# Nanobody mutations against a nitrite reductase small subunit

The target is the small subunit of nitrite reductase (NAD(P)H) from Verrucomicrobiota.

Target sequence: MKKVAQTPFNKICEMNDIPHNAGVCALVDGKQIALFRIGDENELYAISNYDPFSKANVISRGIVGTMGEIPKVASPIYKQQFNLTNGQCIDNPKVSIPTYPIREQGGVVYVSAIENC

Starting nanobody, numbered sequentially along the chain: EVQLLESGGGLVQPGGSLRLSCAASGRSRRFYAMGWFRQAPGKGREFVATITRIEGITYYGDSVKGRFTISRDNSKNTAYLQMNSLRAEDTAVYYCAAIRYNNGVYDPEEFYDYWGQGTQVTVSS

Structure prediction before any mutation:
């Protein structure tokens, strides 16, 4: 039998606590995680709040957008853009920030501080 | 409400091929990932394959790796499962399933938010 990875989720907030097409920062098991609610279907993404280019926890204050179908956020400091689905910096693909598991059930958002692989 | 509609099931001889389709319709069609599970008689549901919507990253169960290929057409909100080199052990009801948000893992069935009604695949002489 294949072992299934245990993914502990923490209750974080209501869906409506995350501004539409914008982000908030949550503290999840001691990690600052930026949460984004995108588009008319309420796509949710969770990535590290730490911007390695500016060395500051600012990603949640970034400006969201898309490149084709790719949802992205531009850091407010140096405007480096991160793909919200996988955390890769679009302008410098050798740099990535972690993404995190996220769920919604009954309007409540849950996040795990165990990084996506 | 979200609907997942499977098609393409049927009867096929061992060694043959079959292609399943799963079309998503309704309110929430922008899933993080879509995939397939199967349930053979007397067995629990087994993970078959999943593909992520944007990056197109694929995951396969060990029993189908190398024989099955999952793909998608985002313009049609449809996932496809190409099944080659079919064996009697592949006989099952195949269920399309979708993950609304990135759950970090893809093979546990409890992380899939939406399910189709299933399509029968029978591999028999």
């Amino acid at each position: 039998m294949k072992k299934v990875a245990q993914t502990p989720f923490n209750k974080i907030c209501e869906m409506n606590d995350i501004p539409h097409n914008a982000g908030v920062c949550a503290l999840v098991d001691g990690k600052q995680i930026a949460l984004f609610r995108i588009g008319d279907e309420n796509e949710l993404y969770a990535i590290s709040n730490y911007d390695p280019f500016s060395k500051a926890n600012v990603i949640s204050r970034g400006i969201v957008g898309t490149m084709g179908e790719i949802p992205k956020v531009a850091s407010p400091i140096y405007k480096q853009q991160f793909n919200l689905t996988n955390g890769q910096c679009i302008d410098n693909p050798k740099v990535s920030i972690p993404t995190y598991p996220i769920r919604e059930q009954g309007g409540v958002v849950y996040v795990s501080a165990i990084e996506n692989c | 409400e979200v609907q997942l509609l499977e098609s393409g099931g049927g009867l096929v001889q061992p060694g043959g091929s079959l292609r399943l389709s799963c079309a998503a319709s309704g309110r929430s069609r922008r899933f993080y990932a879509m995939g397939w599970f199967r349930q053979a008689p007397g067995k629990g549901r087994e993970f078959v394959a999943t593909i992520t919507r944007i990056e197109g990253i694929t995951y396969y169960g060990d029993s189908v790796k190398g024989r099955f290929t999952i793909s998608r057409d985002n313009s049609k909100n449809t996932a496809y499962l190409q099944m080659n080199s079919l064996r009697a052990e592949d006989t099952a009801v195949y269920y399309c399933a979708a993950i609304r948000y990135n759950n970090g893992v893809y093979d546990p069935e409890e992380f899939y938010d939406y399910w189709g009604q299933g399509t029968q695949v029978t591999v028999s002489s």

Every structure and every effect on binding here is a computational judgment, drawn from how a prediction model rated the interface, and none is measured.

## Trial 1: P108L

P108, in the binder's CDR3, only grazes target V4. With P108L the modelled interaction gets stronger, and this design becomes the incumbent. The leucine rests against target K3, probably because its longer hydrocarbon side chain can reach the lysine's aliphatic stem.

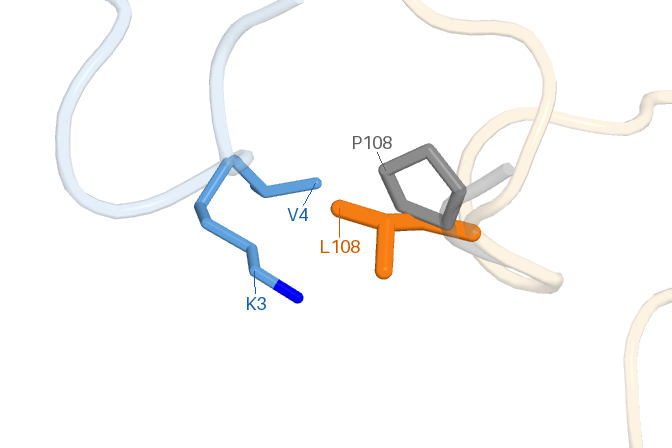
P108L beside target K3 and V4, with the old side chain gray, the new one orange and target residues blue. Dashes in these pictures mark polar contacts in a single prediction; the description keeps to bonds found in a majority of the models.

## Trial 2: R100H/L108I

In CDR3, R100 hydrogen-bonds to the backbone of target E41, and L108 lies against target K3. Predicted affinity for R100H/L108I is far lower. The isoleucine contacts target K3 and V4, but the histidine hardly reaches E41, and binder I54 leaves target T85. Losing arginine's reach may matter, though neither mutation is isolated.

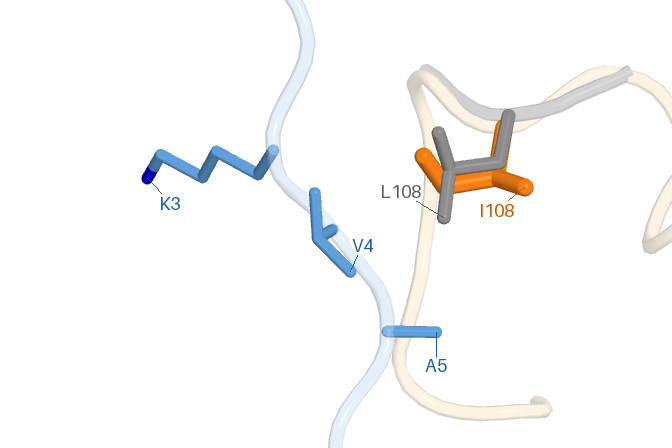
L108I with target K3, V4 and A5.

## Trial 3: F31L/Y101F

F31 in CDR1 has no steady contact. Y101 in CDR3 hydrogen-bonds to the target's N42 backbone and lies against its E43, L44, I102 and E104. F31L/Y101F is a better predicted binder and takes over as incumbent.

The phenylalanine keeps target E43 and L44, while L31 skims E41. Binder R27 gains target D40 and E41, and I54 gains E69, although R100 loses its bond to E41. The tyrosine hydroxyl seems dispensable, but the credit cannot be divided.

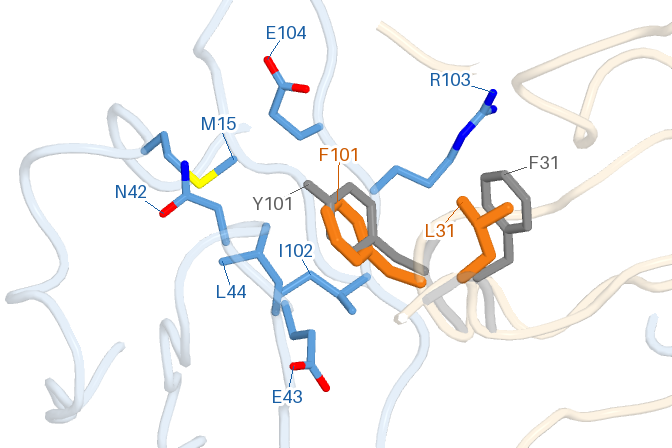
Y101F and F31L, with target N42, E43, L44, I102 and E104.

## Trial 4: S28K/N102Y

The backbone of S28 in CDR1 bonds to target E41, while N102 in CDR3 pairs backbone to backbone with target I102. S28K/N102Y is far inferior by the score and is dropped. Both hydrogen bonds give way to simple contact, K28 with target E41 and Y102 with target N116. Binder R27 also releases D40 and E41, so disruption in either loop could be responsible.

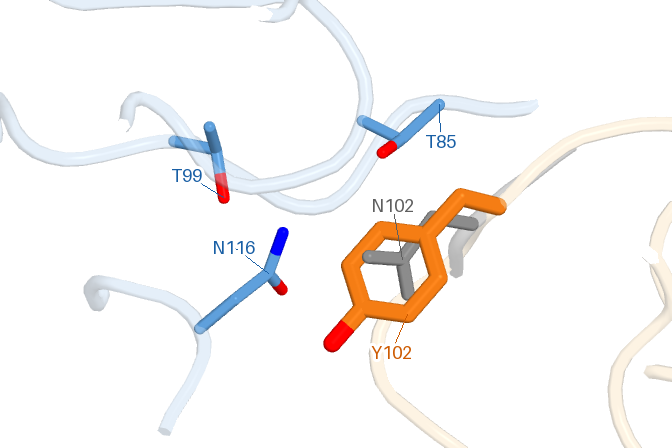
N102Y with target T85, T99 and N116.

## Trial 5: N102L

N102L alone changes the residue paired with target I102. The modelled interaction gets much weaker. Yet the backbone bond survives and leucine adds contact with target T85, while binder I54 loses T85 and R27 loses D40 and E41. Asparagine's side chain seems to contribute something the contacts do not reveal, perhaps support for the loop's shape.

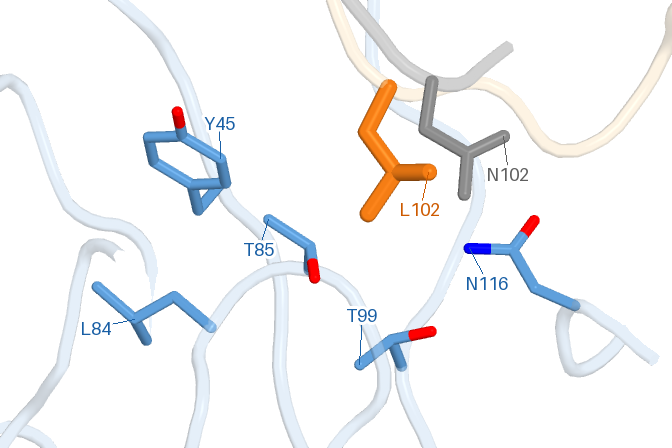
N102L among target Y45, L84, T85 and N116.

## Trial 6: R100S/F101L/V105S

In the incumbent's CDR3, R100 forms a salt bridge with target E104, F101 sits on target E43 and L44, and V105 has no lasting contact. R100S/F101L/V105S makes a much poorer predicted binder.

The nanobody shifts, carrying L101 over to target F9, P101 and R103, and both serines make only glancing contact. Removing the charge and the ring together plausibly leaves CDR3 without its anchors.

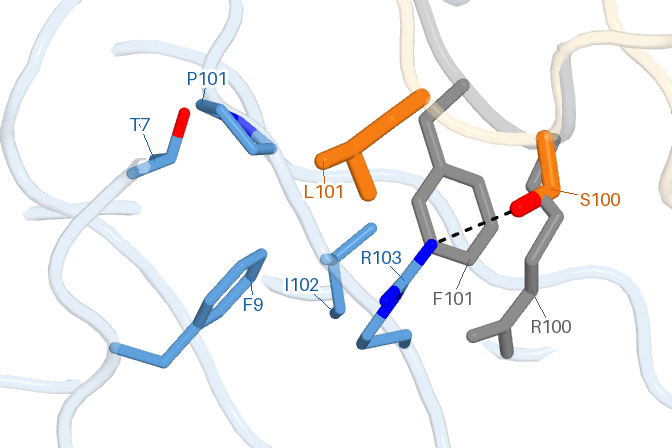
F101L and R100S near target F9, P101 and R103, with the old binder laid onto the new pose.

## Trial 7: F101W/N103S/Y106N

Binder F101 contacts target E43 and L44, binder N103 leans on target R103, and Y106 has no steady partner. Predicted affinity is lower with F101W/N103S/Y106N, so the incumbent stays.

Tryptophan spreads across target M15, L44, R103 and E104 and bonds to the E104 backbone. However, S103 and N106 only brush the target, and binder R27 and I54 lose contacts. The larger ring may gain its surface at the expense of the other loops.

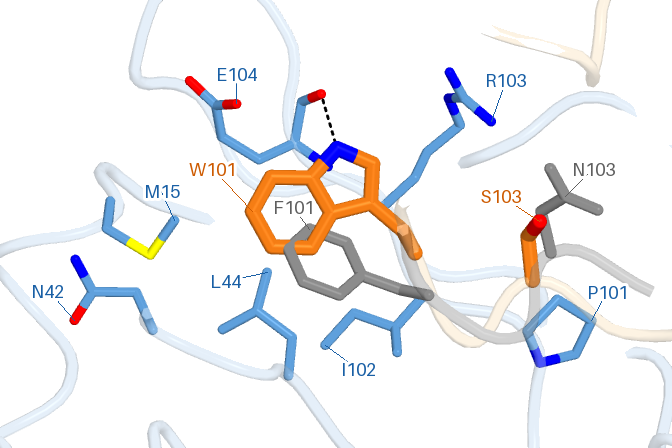
F101W and N103S with target M15, L44, R103 and E104.

## Trial 8: N102Q/N103W

Binder N102 holds the backbone of target I102, and binder N103 touches target R103. By the score, N102Q/N103W is far inferior. No reliable pose emerges, so there are no contacts to interpret. A longer amide next to a bulky indole may not fit along this target strand.

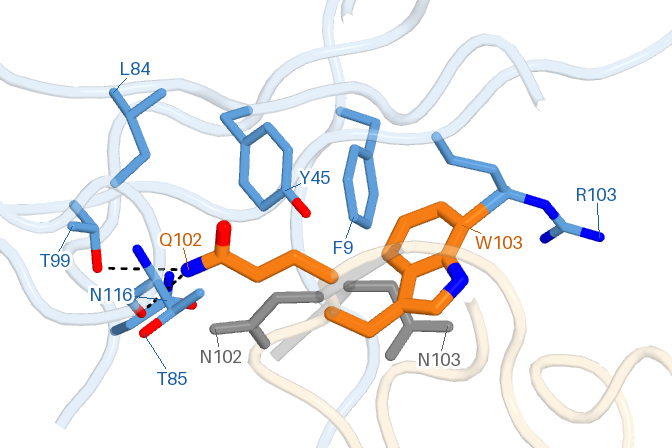
N102Q and N103W with target Y45, T85, R103 and N116.

## Trial 9: G56R/N103T/Y106L

G56 in CDR2 and Y106 in CDR3 have no steady contacts, while binder N103 rests on target R103. G56R/N103T/Y106L gives higher predicted affinity and becomes the incumbent.

Threonine retains R103, binder F101 gains target E104, and neither R56 nor L106 settles against the target. These contacts explain little. The β-branched threonine might steady CDR3, but any of the mutations could contribute.

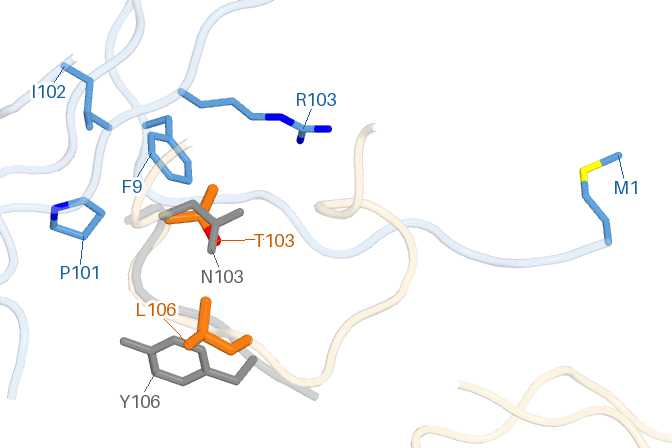
N103T and Y106L with target M1, F9 and R103.

## Trial 10: R30S/R100K/N102Y

R30 in CDR1 bonds through its backbone to target E41 and forms a salt bridge with E43. R100 engages both the charge and the backbone of target E104, and N102 pairs with target I102. Under R30S/R100K/N102Y the modelled interaction gets far weaker.

Serine keeps E41 but cannot form the salt bridge, and lysine scarcely reaches E104. Tyrosine preserves the I102 pairing and contacts target Y45, T85 and N116, while binder E55 loses its bonds to N83 and T85. The lost polar contacts probably outweigh new ones, including salt bridges elsewhere.

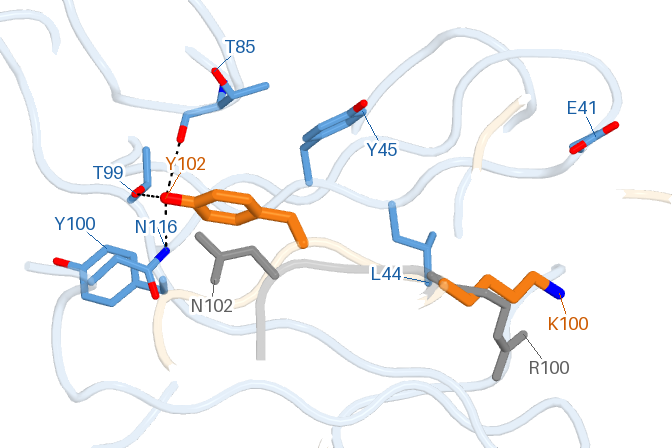
N102Y and R100K with target E41, Y45, T85 and N116.

## Trial 11: R30K/R53T

Binder R30 and, from CDR2, R53 both form salt bridges with target E43. R30K/R53T is a poorer predicted binder and is set aside. Lysine keeps the backbone bond to target E41 and still touches E43, but without a salt bridge, and threonine has no steady contact. Leaving E43 without its charged partners is the likely cost.

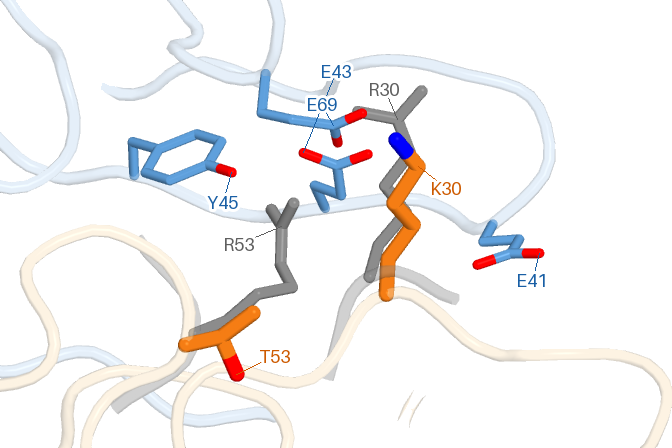
R30K and R53T with target E41, E43 and E69.

## Trial 12: R27Y/E55L/F111D

R27 in CDR1 touches target E41, E55 in CDR2 hydrogen-bonds to target N83, T85 and N86, and F111 in CDR3 lies on target F9 and R103. With R27Y/E55L/F111D, predicted affinity is much lower.

The pose moves, and binder S28 and R29 lose their backbone bonds to E41, though Y27 still touches it. L55 merely contacts N86, having no side-chain group for hydrogen bonding. D111 forms a salt bridge with target R103, which apparently cannot offset the losses.

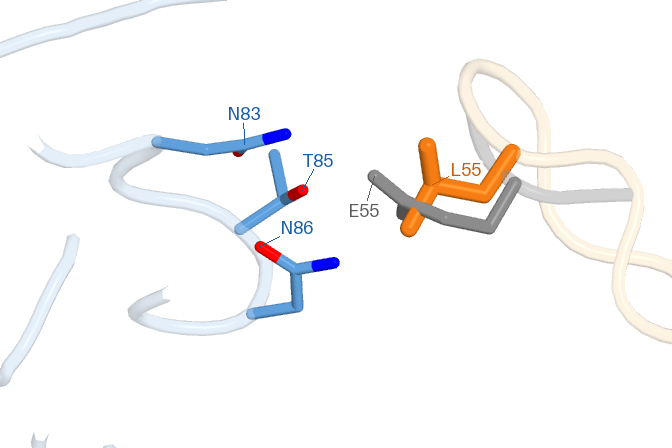
E55L with target N83, T85 and N86.

## Trial 13: F101S/N102S

Binder F101 now covers target E43, L44, I102, R103 and E104, beside the backbone pairing made by N102. F101S/N102S proves far inferior by the score. The model cannot place this nanobody with confidence, plausibly because small serines supply neither the ring's surface nor asparagine's particular fit.

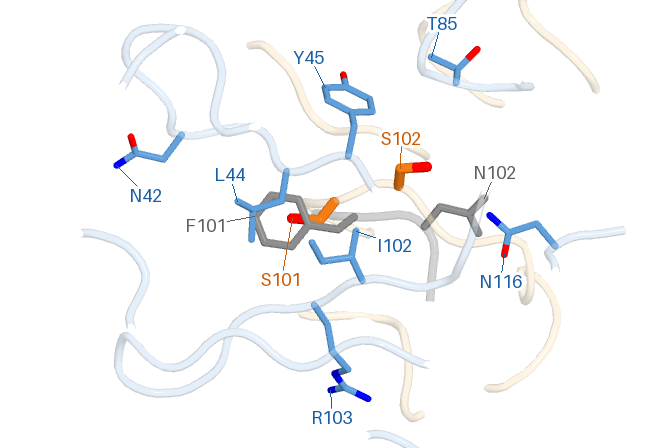
F101S and N102S with target L44, Y45, I102 and R103.

## Trial 14: N102A

N102A trims the residue paired with target I102 to a methyl side chain. The result is a far poorer predicted binder. Alanine touches target Y45, but the backbone pairing disappears, as do the bonds from binder S28 to target E41 and from E55 to T85. Since a small replacement fares badly too, crowding alone is unlikely to explain this position.

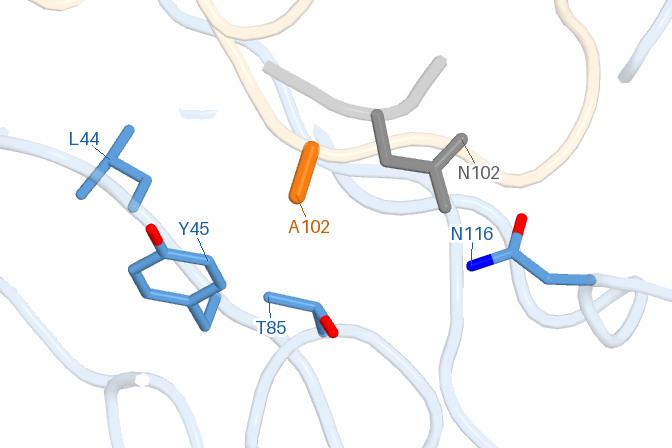
N102A with target L44, Y45, T85 and N116.

## Trial 15: E55Q/F101V/N102V

Binder E55 bonds to target N83, T85 and N86, F101 covers the patch around target L44, and N102 pairs with target I102. Predicted affinity falls sharply with E55Q/F101V/N102V, and no dependable pose is found. Losing the ring and the asparagine could account for this, so little can be concluded about glutamine at 55.

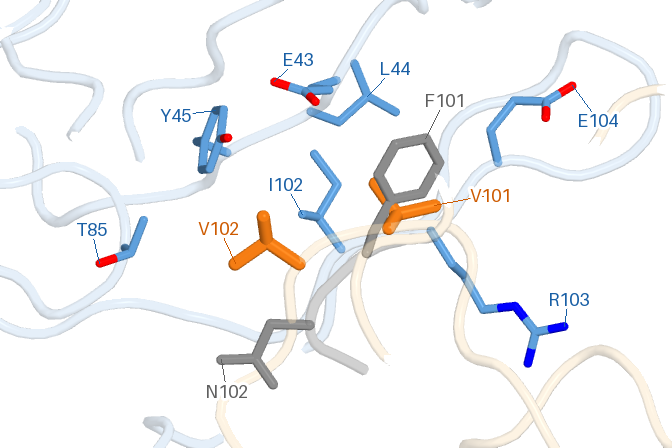
F101V and N102V with target E43, L44, Y45 and I102.

## Trial 16: R27E/E55Y

Binder R27 rests on target E41, and E55 bonds to target N83, T85 and N86. R27E/E55Y yields a much weaker modelled interaction, with the placement left uncertain. Glutamate at 27 may be repelled by target D40 and E41, and tyrosine is probably a poor match for the carboxylate's hydrogen-bond geometry.

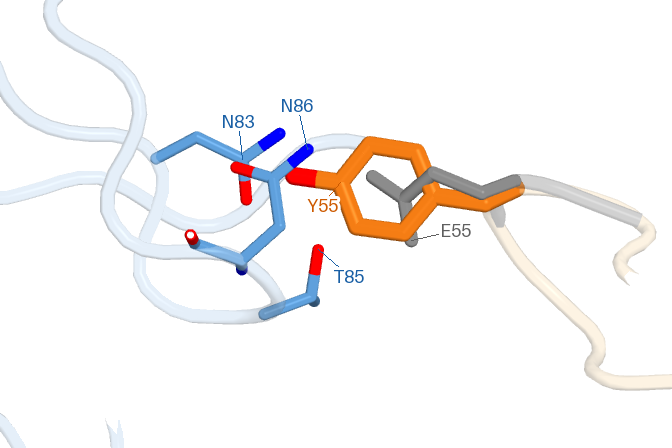
E55Y near target N83, T85 and N86, with the variant laid onto the earlier design's pose.

## Trial 17: N102R

N102R puts a long, positive side chain on the residue paired with target I102. It is far inferior by the score. Arginine keeps the pairing, bonds to the target's T85 backbone and touches N116, while binder R100 loses its bond to the E104 backbone. The added contacts do not explain the drop, which again suggests a specific need for asparagine.

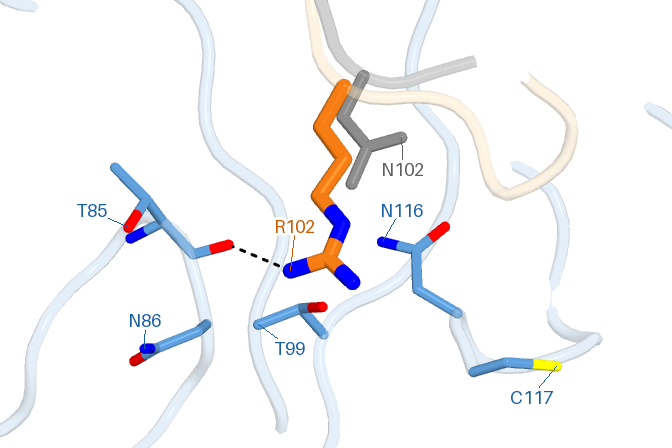
N102R with target T85, N86 and N116.

## What this target wants

The best design comes from trial 9 and carries F31L/G56R/Y101F/N103T/Y106L/P108L. It is a far better predicted binder than the start, with a confidently modelled interface.

Final sequence: EVQLLESGGGLVQPGGSLRLSCAASGRSRRLYAMGWFRQAPGKGREFVATITRIERITYYGDSVKGRFTISRDNSKNTAYLQMNSLRAEDTAVYYCAAIRFNTGVLDLEEFYDYWGQGTQVTVSS

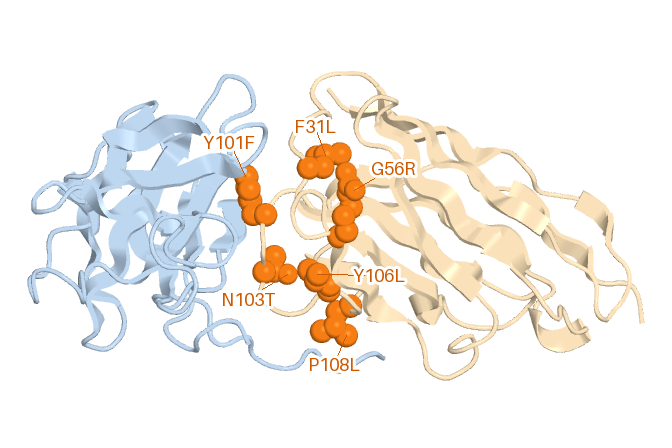
The final complex, with the target pale blue, the binder pale orange and side chains that differ from the start as orange spheres.

The predictions most clearly favor asparagine at binder 102, its backbone paired with target I102. Leucine, alanine and arginine each lower predicted affinity greatly on their own, even where the pairing survives. Leucine at 108 is the only gain traced to a single mutation.

The remaining preferences rest on combined mutations and final contacts, so they are less certain. In CDR3, the predictions favor phenylalanine at 101 over the target's L44 patch and arginine at 100 against target E104, with T103 and F111 resting on target R103. The CDR1 backbone from 28 to 30 holds target E41, and arginines at 30 and 53 meet target E43. Binder I54 lies on target E69 and T85, while glutamate at 55 suits the polar N83, T85 and N86.

The predictions argue against replacing N102, shrinking F101, removing the arginines that face the acidic patches, or putting a hydrophobic side chain at 55. Extra contacts at one position are no reason to accept a mutation that loosens the rest of the interface.